Student: The target is a SnoaL-like domain-containing protein from Dietzia, and the binder is a nanobody, numbered sequentially along its chain.

Target: MKFEMPGNCGNSPRMQTVAEFARAWGEADSEFFGEWFSGEPEWAVLPGEASTSDVMNNLRGDIEELQILDVVTHGKFGSVDGTARTKSGDRLHFAHFLVFTSAAKSGKIASIRSYLVGA

Starting design: QVQLVESGGGLVQVGGSLRLSCVVSGSISSLNLIGWYRQAPGKRREMVADIFFEDLTNYAGSVKGRFTISRDNAKKTSYLQMNNVKPEDTGVYYCRLLNGDSYWGQGTQVTVSS

Predicted structure:
């Protein structure tokens, strides 16, 4: 997978973790999730009613390019948005909104809302 | 005091099937990621399959379409269904739990013969 992000998306440990979530999501890097999930976090994919596992299993491994646009963090909250292109040439826009267990840099991911919009 | 115990290994003919089980016991608050790794003689241990967050799964390219990982959270057990096995599937299969810390089972031998 080709991965790109702005040079300043990693200004803090929390920003680095949030950017790495997006990379790990795009690359299906399960090591990141095993390290950073606080057990089994809440993870919802929006819009729609399909289960998160079904959506993510069908999408993961097919992403060829992923570009982060912005990373924003405050306290225990973090968000990352960008675009992805699949191997079939489809483009989607994503935003992940993350809530950590605490504001400390060692806080784990407790919940995720993933917004996926096709172009 | 987390323990992982693999079972179900053994001798299997090329093209055959085998099902491995991994039972997790001890004081564990969650099953973040549970997976299967294998090591052939003289090679590095490699990921075969893992599963986390309900049913998110990953497979090594060499086993995709032939192996299926699953788990039963109530029984704290993971399964690896190995179908259409090949000689290159021979090795020691290890169960792994990653929940901030990494835990490994003792391994179970799988030998594919023609």
């Amino acid at each position: 997978m080709k991965f790109e992000m702005p040079g300043n998306c990693g200004n803090s440990p929390r920003m680095q973790t949030v950017a790495e979530f997006a990379r790990a999501w795009g690359e299906a890097d399960s090591e990141f999730f095993g390290e950073w999930f606080s057990g089994e976090p809440e993870w919802a994919v929006l819009p729609g009613e399909a289960s998160t596992s079904d959506v993510m299993n069908n999408l993961r491994g097919d992403i060829e390019e992923l570009q982060i646009l912005d990373v924003v963090t405050h306290g225990k909250f973090g968000s990352v948005d960008g675009t992805a292109r699949t191997k079939s040439g489809d483009r989607l826009h994503f935003a992940h909104f993350l809530v950590f267990t605490s504001a400390a840099k060692s806080g784990k991911i407790a919940s995720i809302r993933s917004y996926l919009v096709g172009a | 005091q987390v323990q992982l115990v693999e079972s179900g290994g053994g001798l299997v003919q090329v093209g055959g099937s085998l099902r491995l089980s991994c039972v997790v016991s001890g004081s564990i608050s969650s099953l973040n990621l549970i997976g299967w790794y294998r090591q052939a003689p003289g090679k590095r241990r490699e990921m075969v399959a893992d599963i986390f967050f309900e049913d998110l799964t990953n497979y090594a390219g060499s086993v995709k379409g032939r192996f299926t990982i699953s788990r039963d959270n109530a029984k704290k057990t993971s399964y690896l269904q190995m179908n259409n096995v090949k000689p290159e599937d021979t090795g020691v299969y290890y169960c792994r739990l990653l929940n901030g810390d990494s835990y490994w089972g003792q391994g179970t031998q799988v030998t594919v013969s023609s």

How does this design sit?

Tutor: Its CDR1 and CDR3 lie against the target's helix around S30, E31 and G34, with binder R96 forming a salt bridge to E31. CDR2 reaches target F33, F37 and a second helix carrying S53, M56 and N57. All structures and outcomes here are computed, with no experiment behind them.

Student: The first trial is D to L at position 50 in CDR2, where aspartate hydrogen-bonds to target S30. Does that damage the interface?

Tutor: Yes, predicted binding suffers badly, and no reliable pose emerges. Leucine cannot hydrogen-bond through its side chain and may suit this polar spot poorly.

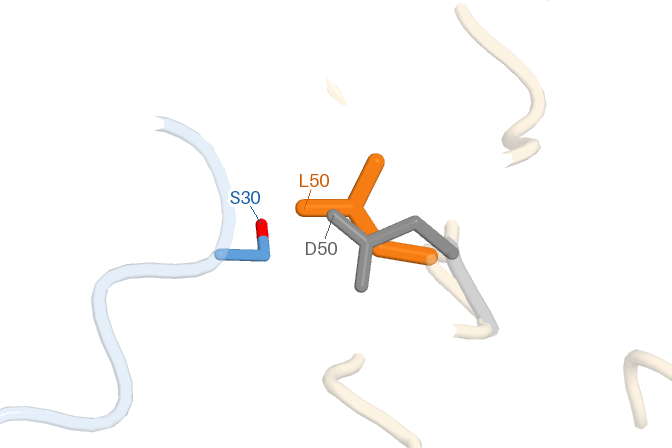
D to L at binder position 50 beside target S30, with the old side chain gray, the new one orange and target residues blue. Throughout, dashed lines are the polar contacts of just the one model drawn; the description keeps to bonds found in a majority of the models.

Student: Take S to Y at position 30 in CDR1 with L to F at position 56 in CDR2. The serine grazes target G39; the leucine contacts target W43, S53 and M56. Does the binder stick better?

Tutor: No, predicted binding worsens. Tyrosine lies against target G39 and E40, phenylalanine meets M56, N57 and R60, and binder D55 loses its backbone hydrogen bond to N57. Neither substitution can be blamed individually.

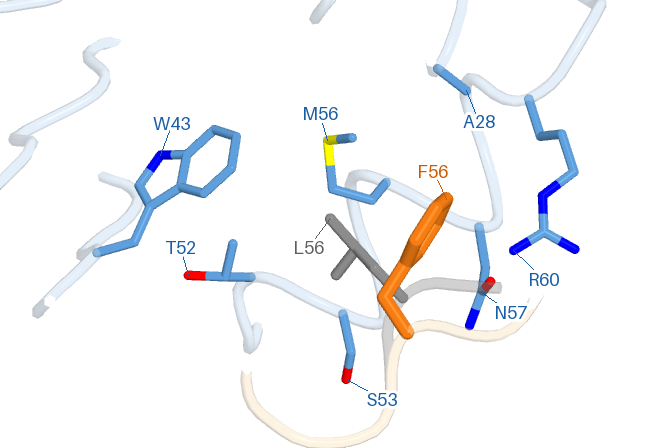
L to F at binder position 56, near target W43, S53, M56, N57 and R60.

Student: Binder E54 in CDR2 hydrogen-bonds to target S53. Does E to D at position 54 reduce binding?

Tutor: Yes, sharply in the prediction, leaving no dependable pose. Pulling the charge one carbon closer to the backbone may leave it without a partner.

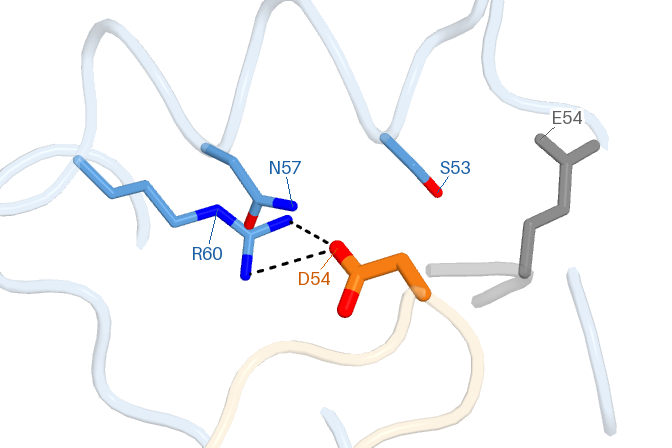
E to D at binder position 54, near target S53, N57 and R60.

Student: Binder G100 in CDR3 makes a backbone-to-backbone hydrogen bond with target G34. Is binding worse than the baseline's after G to Y at position 100?

Tutor: Yes, it is predicted to be far worse, with no convincing pose. Glycine probably allows a close backbone approach that a side chain obstructs.

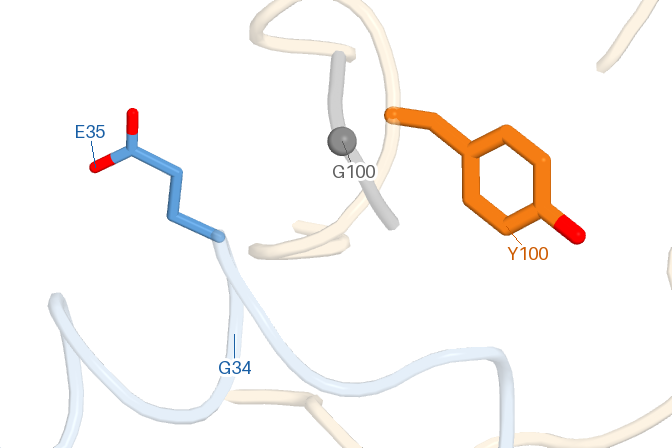
G to Y at binder position 100, beside target G34 and E35.

Student: Binder N32 in CDR1 hydrogen-bonds to the target backbone at G34 and F37. Would N to V at position 32 harm the interface?

Tutor: No, it likely benefits binding, and this becomes the baseline. Valine rests on target F37 and G39, and the pose shifts. Binder G100 gains a backbone hydrogen bond to F37 and binder F52 reaches target L59, although binder D50 loses its bond to target S30. A compact nonpolar group seems to suit this loop, repaying the lost hydrogen bonds.

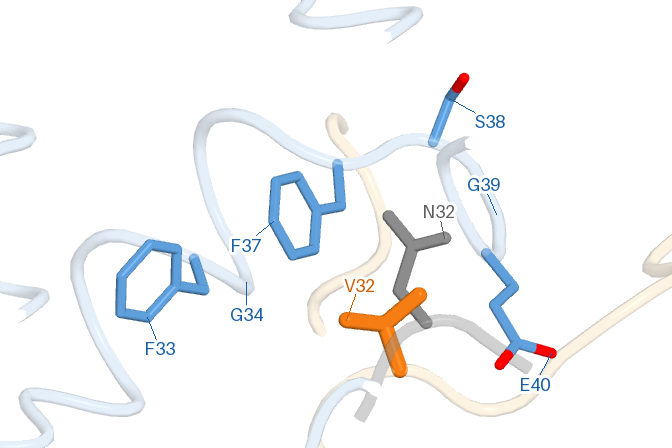
N to V at binder position 32, near target G34, F37 and G39.

Student: Binder L56 now contacts only target M56. Does L to W at position 56 improve binding?

Tutor: No, computed binding is much worse. Tryptophan reaches target A28, F33, W43 and M56, but the pose moves, undoing the F52 contact and G100 bond just gained. Fitting the ring here may cost more than its contacts return.

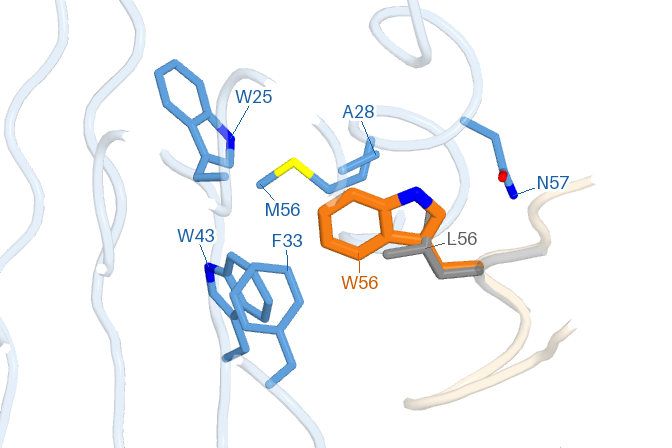
L to W at binder position 56, among target A28, F33, W43 and M56.

Student: Binder N99 in CDR3 just brushes target G34, F37 and S38. Does N to R at position 99 weaken binding?

Tutor: Yes, predicted binding falls steeply, and no pose is trustworthy. Such light contacts don't explain the loss, though a long, charged side chain may not fit.

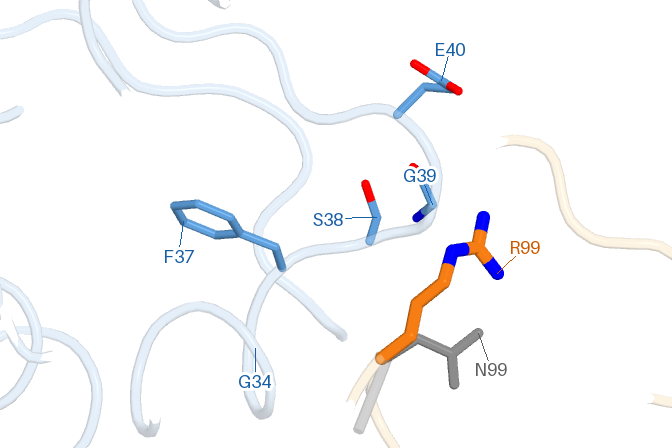
N to R at binder position 99, near target G34, F37 and S38.

Student: Consider F to Y at position 52 with L to F at position 56. Binder F52 nestles among target S30, F33, F37, V55, M56 and L59, while L56 touches M56. Is this a worse binder?

Tutor: Yes, far worse by prediction, without a credible pose. A hydroxyl could be costly in that largely nonpolar pocket, but the pairing leaves the cause open.

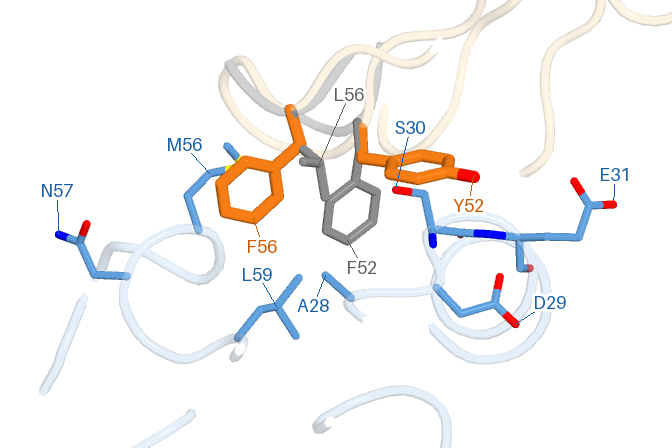
F to Y at binder position 52 and L to F at 56, near target S30, M56 and L59.

Student: Does L to S at position 56, replacing that same leucine against target M56, damage the interface?

Tutor: Yes, binding likely suffers. Serine only skims target M56, N57 and L59, so it probably offers too little nonpolar surface.

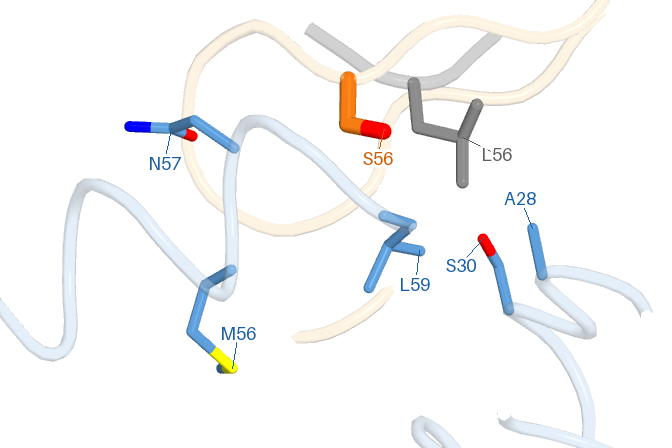
L to S at binder position 56, near target M56, N57 and L59.

Student: Binder S30 still hardly reaches target G39. Does S to F at position 30 make the binder stick better?

Tutor: Yes, predicted binding improves, and F30 joins V32 in the baseline. The ring lies against target E40, plausibly covering the nonpolar stretch of its side chain, which serine cannot reach.

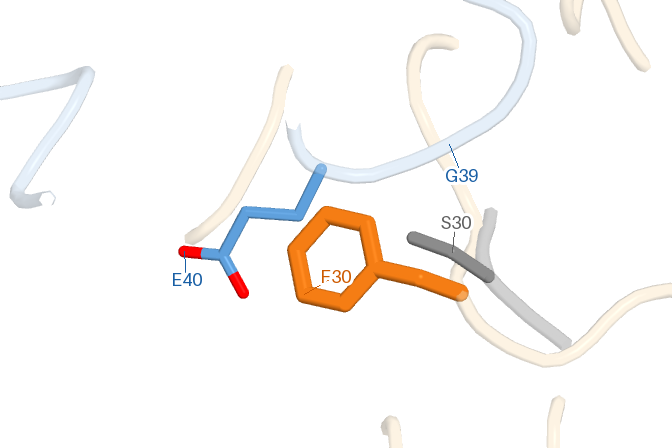
S to F at binder position 30, beside target G39 and E40.

Student: The backbone of binder G100 now hydrogen-bonds to target G34, F37 and K108. Does G to D at position 100 reduce binding?

Tutor: Yes, the predicted loss is large. Aspartate forms a salt bridge with K108, but the backbone bonds go, and binder V32 leaves target F37. As with tyrosine, a side chain seems to disrupt the close fit.

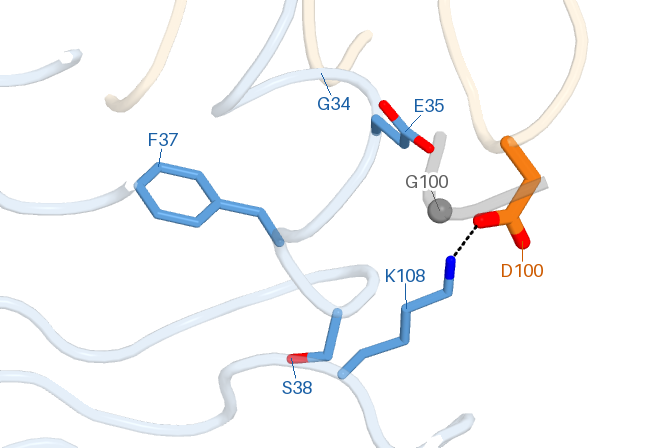
G to D at binder position 100, near target G34, F37 and K108.

Student: Take V to Y at position 32 with N to Y at position 99. The valine contacts target F37 and G39, and the asparagine now hydrogen-bonds to target S38's backbone. Is binding worse?

Tutor: Yes, much worse in the model, which finds no reliable pose. Two large rings may crowd the same target loop, though either could be responsible.

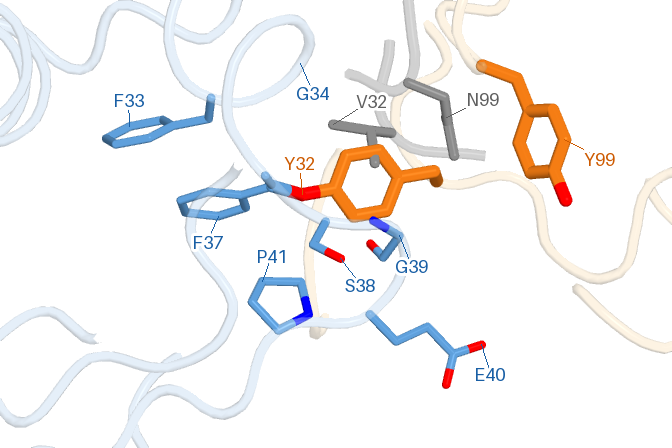
V to Y at binder position 32 and N to Y at 99, along target F37, S38 and G39.

Student: With F30 in place, binder L56 still touches target M56. Does L to W at position 56 damage this interface?

Tutor: Yes, binding likely suffers heavily. Tryptophan contacts target W43 and M56, while binder F52 loses target S30 and M56. Despite some gains elsewhere, the ring seems to unsettle its neighbor in this setting.

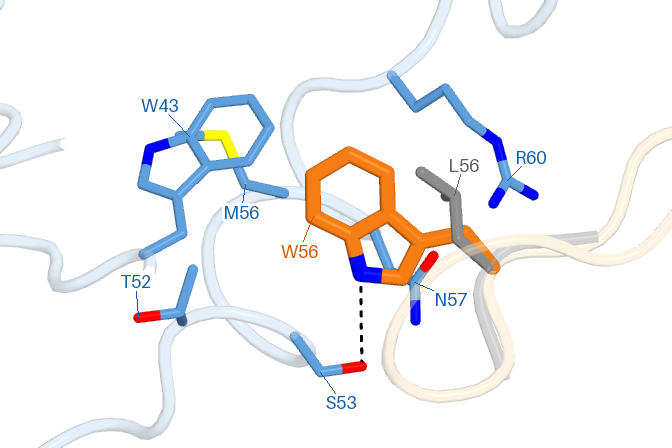
L to W at binder position 56, near target W43 and M56.

Student: Binder L33 in CDR1 rests on target S30. Does L to F at position 33 strengthen binding?

Tutor: No, predicted binding is far weaker. Phenylalanine touches target S30 and E31, but binder V32, F53 and L98 lose target G39, E40 and E35, respectively. The larger side chain may wedge the surfaces apart.

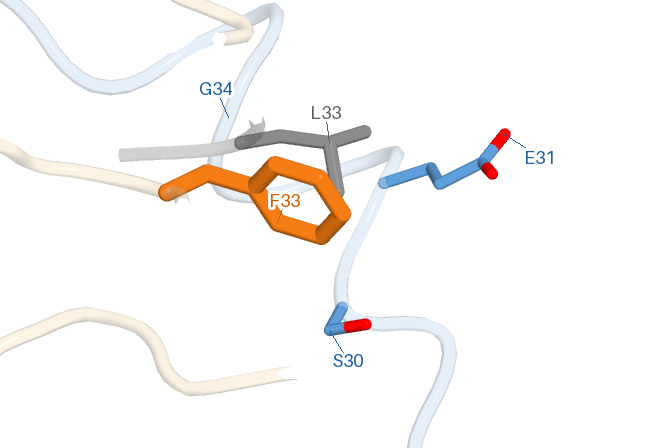
L to F at binder position 33, beside target S30, E31 and G34.

Student: Binder L98 in CDR3 lies across target E31, G34 and E35. Does L to R at position 98 reduce binding?

Tutor: Yes, it is predicted to. Arginine keeps touching G34 and E35 and makes a salt bridge with E31, but binder G100 loses its bond to target K108. Since binder R96 already pairs with E31 in the baseline, another positive charge may add little.

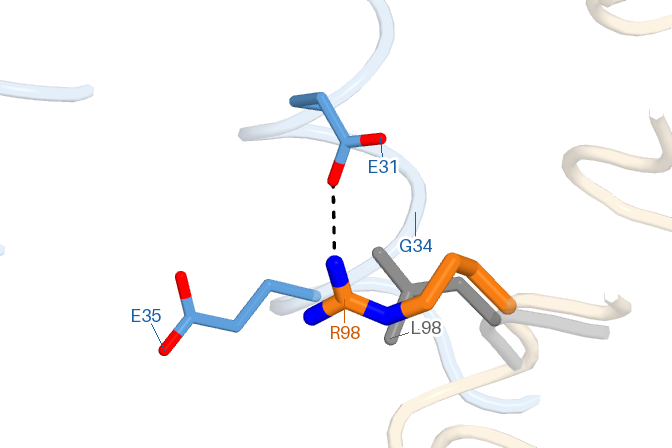
L to R at binder position 98, against target E31, G34 and E35.

Student: Consider E to L at position 54 with L to W at position 56. The glutamate now only grazes target M56, which the leucine contacts. Is this worse than the baseline?

Tutor: No, it is predicted to bind better, and both substitutions are kept. L54 lies on target S53 and M56. W56 contacts target A28, F33, M56 and R60 and hydrogen-bonds to N57, while binder T57 gains a backbone bond to R60. Tryptophan alone fares badly, so nonpolar L54 may help it settle differently, but L54 is never tried alone.

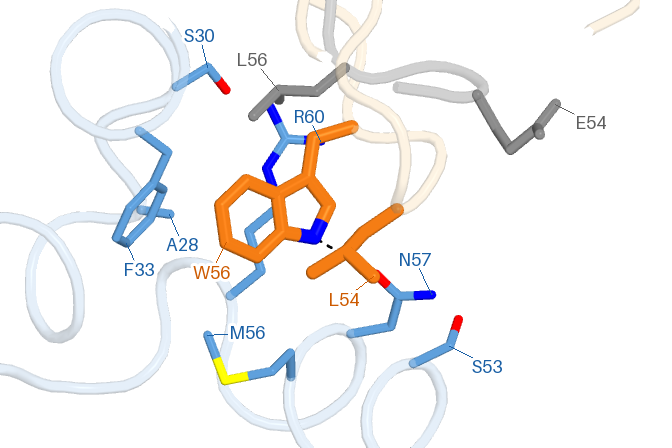
E to L at binder position 54 and L to W at 56, near target A28, F33, S53, M56, N57 and R60.

Student: Which design is best overall?

Tutor: That one, carrying F30, V32, L54 and W56. Its modelled interface is confident, and its predicted binding is far better than the starting design's.

Final design: QVQLVESGGGLVQVGGSLRLSCVVSGSISFLVLIGWYRQAPGKRREMVADIFFLDWTNYAGSVKGRFTISRDNAKKTSYLQMNNVKPEDTGVYYCRLLNGDSYWGQGTQVTVSS

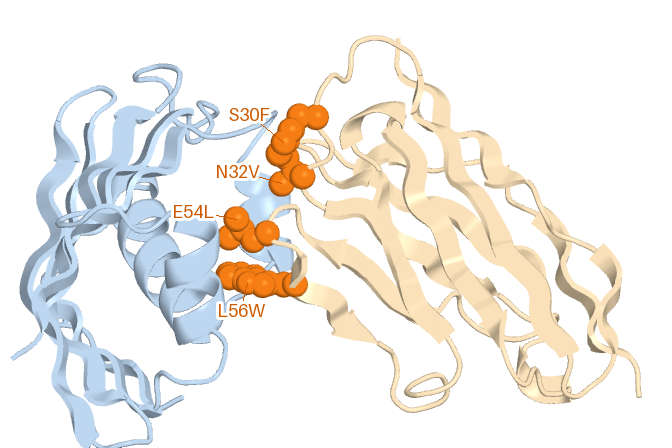
The final complex, with the target pale blue, the binder pale orange and side chains that differ from the start as orange spheres.

Student: What does this target want from a binder?

Tutor: The predictions favor nonpolar packing around a few polar anchors. Along the target's F37 to P41 loop, they favor phenylalanine at binder position 30 and compact valine at 32, with F53 retained. Against the target's first contacted helix, they favor leucines at binder 33 and 98, with F52 on target F33 and R96 paired with target E31. Glycine at binder 100 lets the backbone bond to target G34, F37 and K108. Around target M56, they favor L54 and W56 together.

They disfavor tyrosine or aspartate at binder 100, leucine at 50, aspartate at 54, phenylalanine at 33, arginine at 98 or 99, and serine or a lone tryptophan substitution at 56. Here, a new salt bridge or a larger ring tends not to pay when neighboring contacts are lost.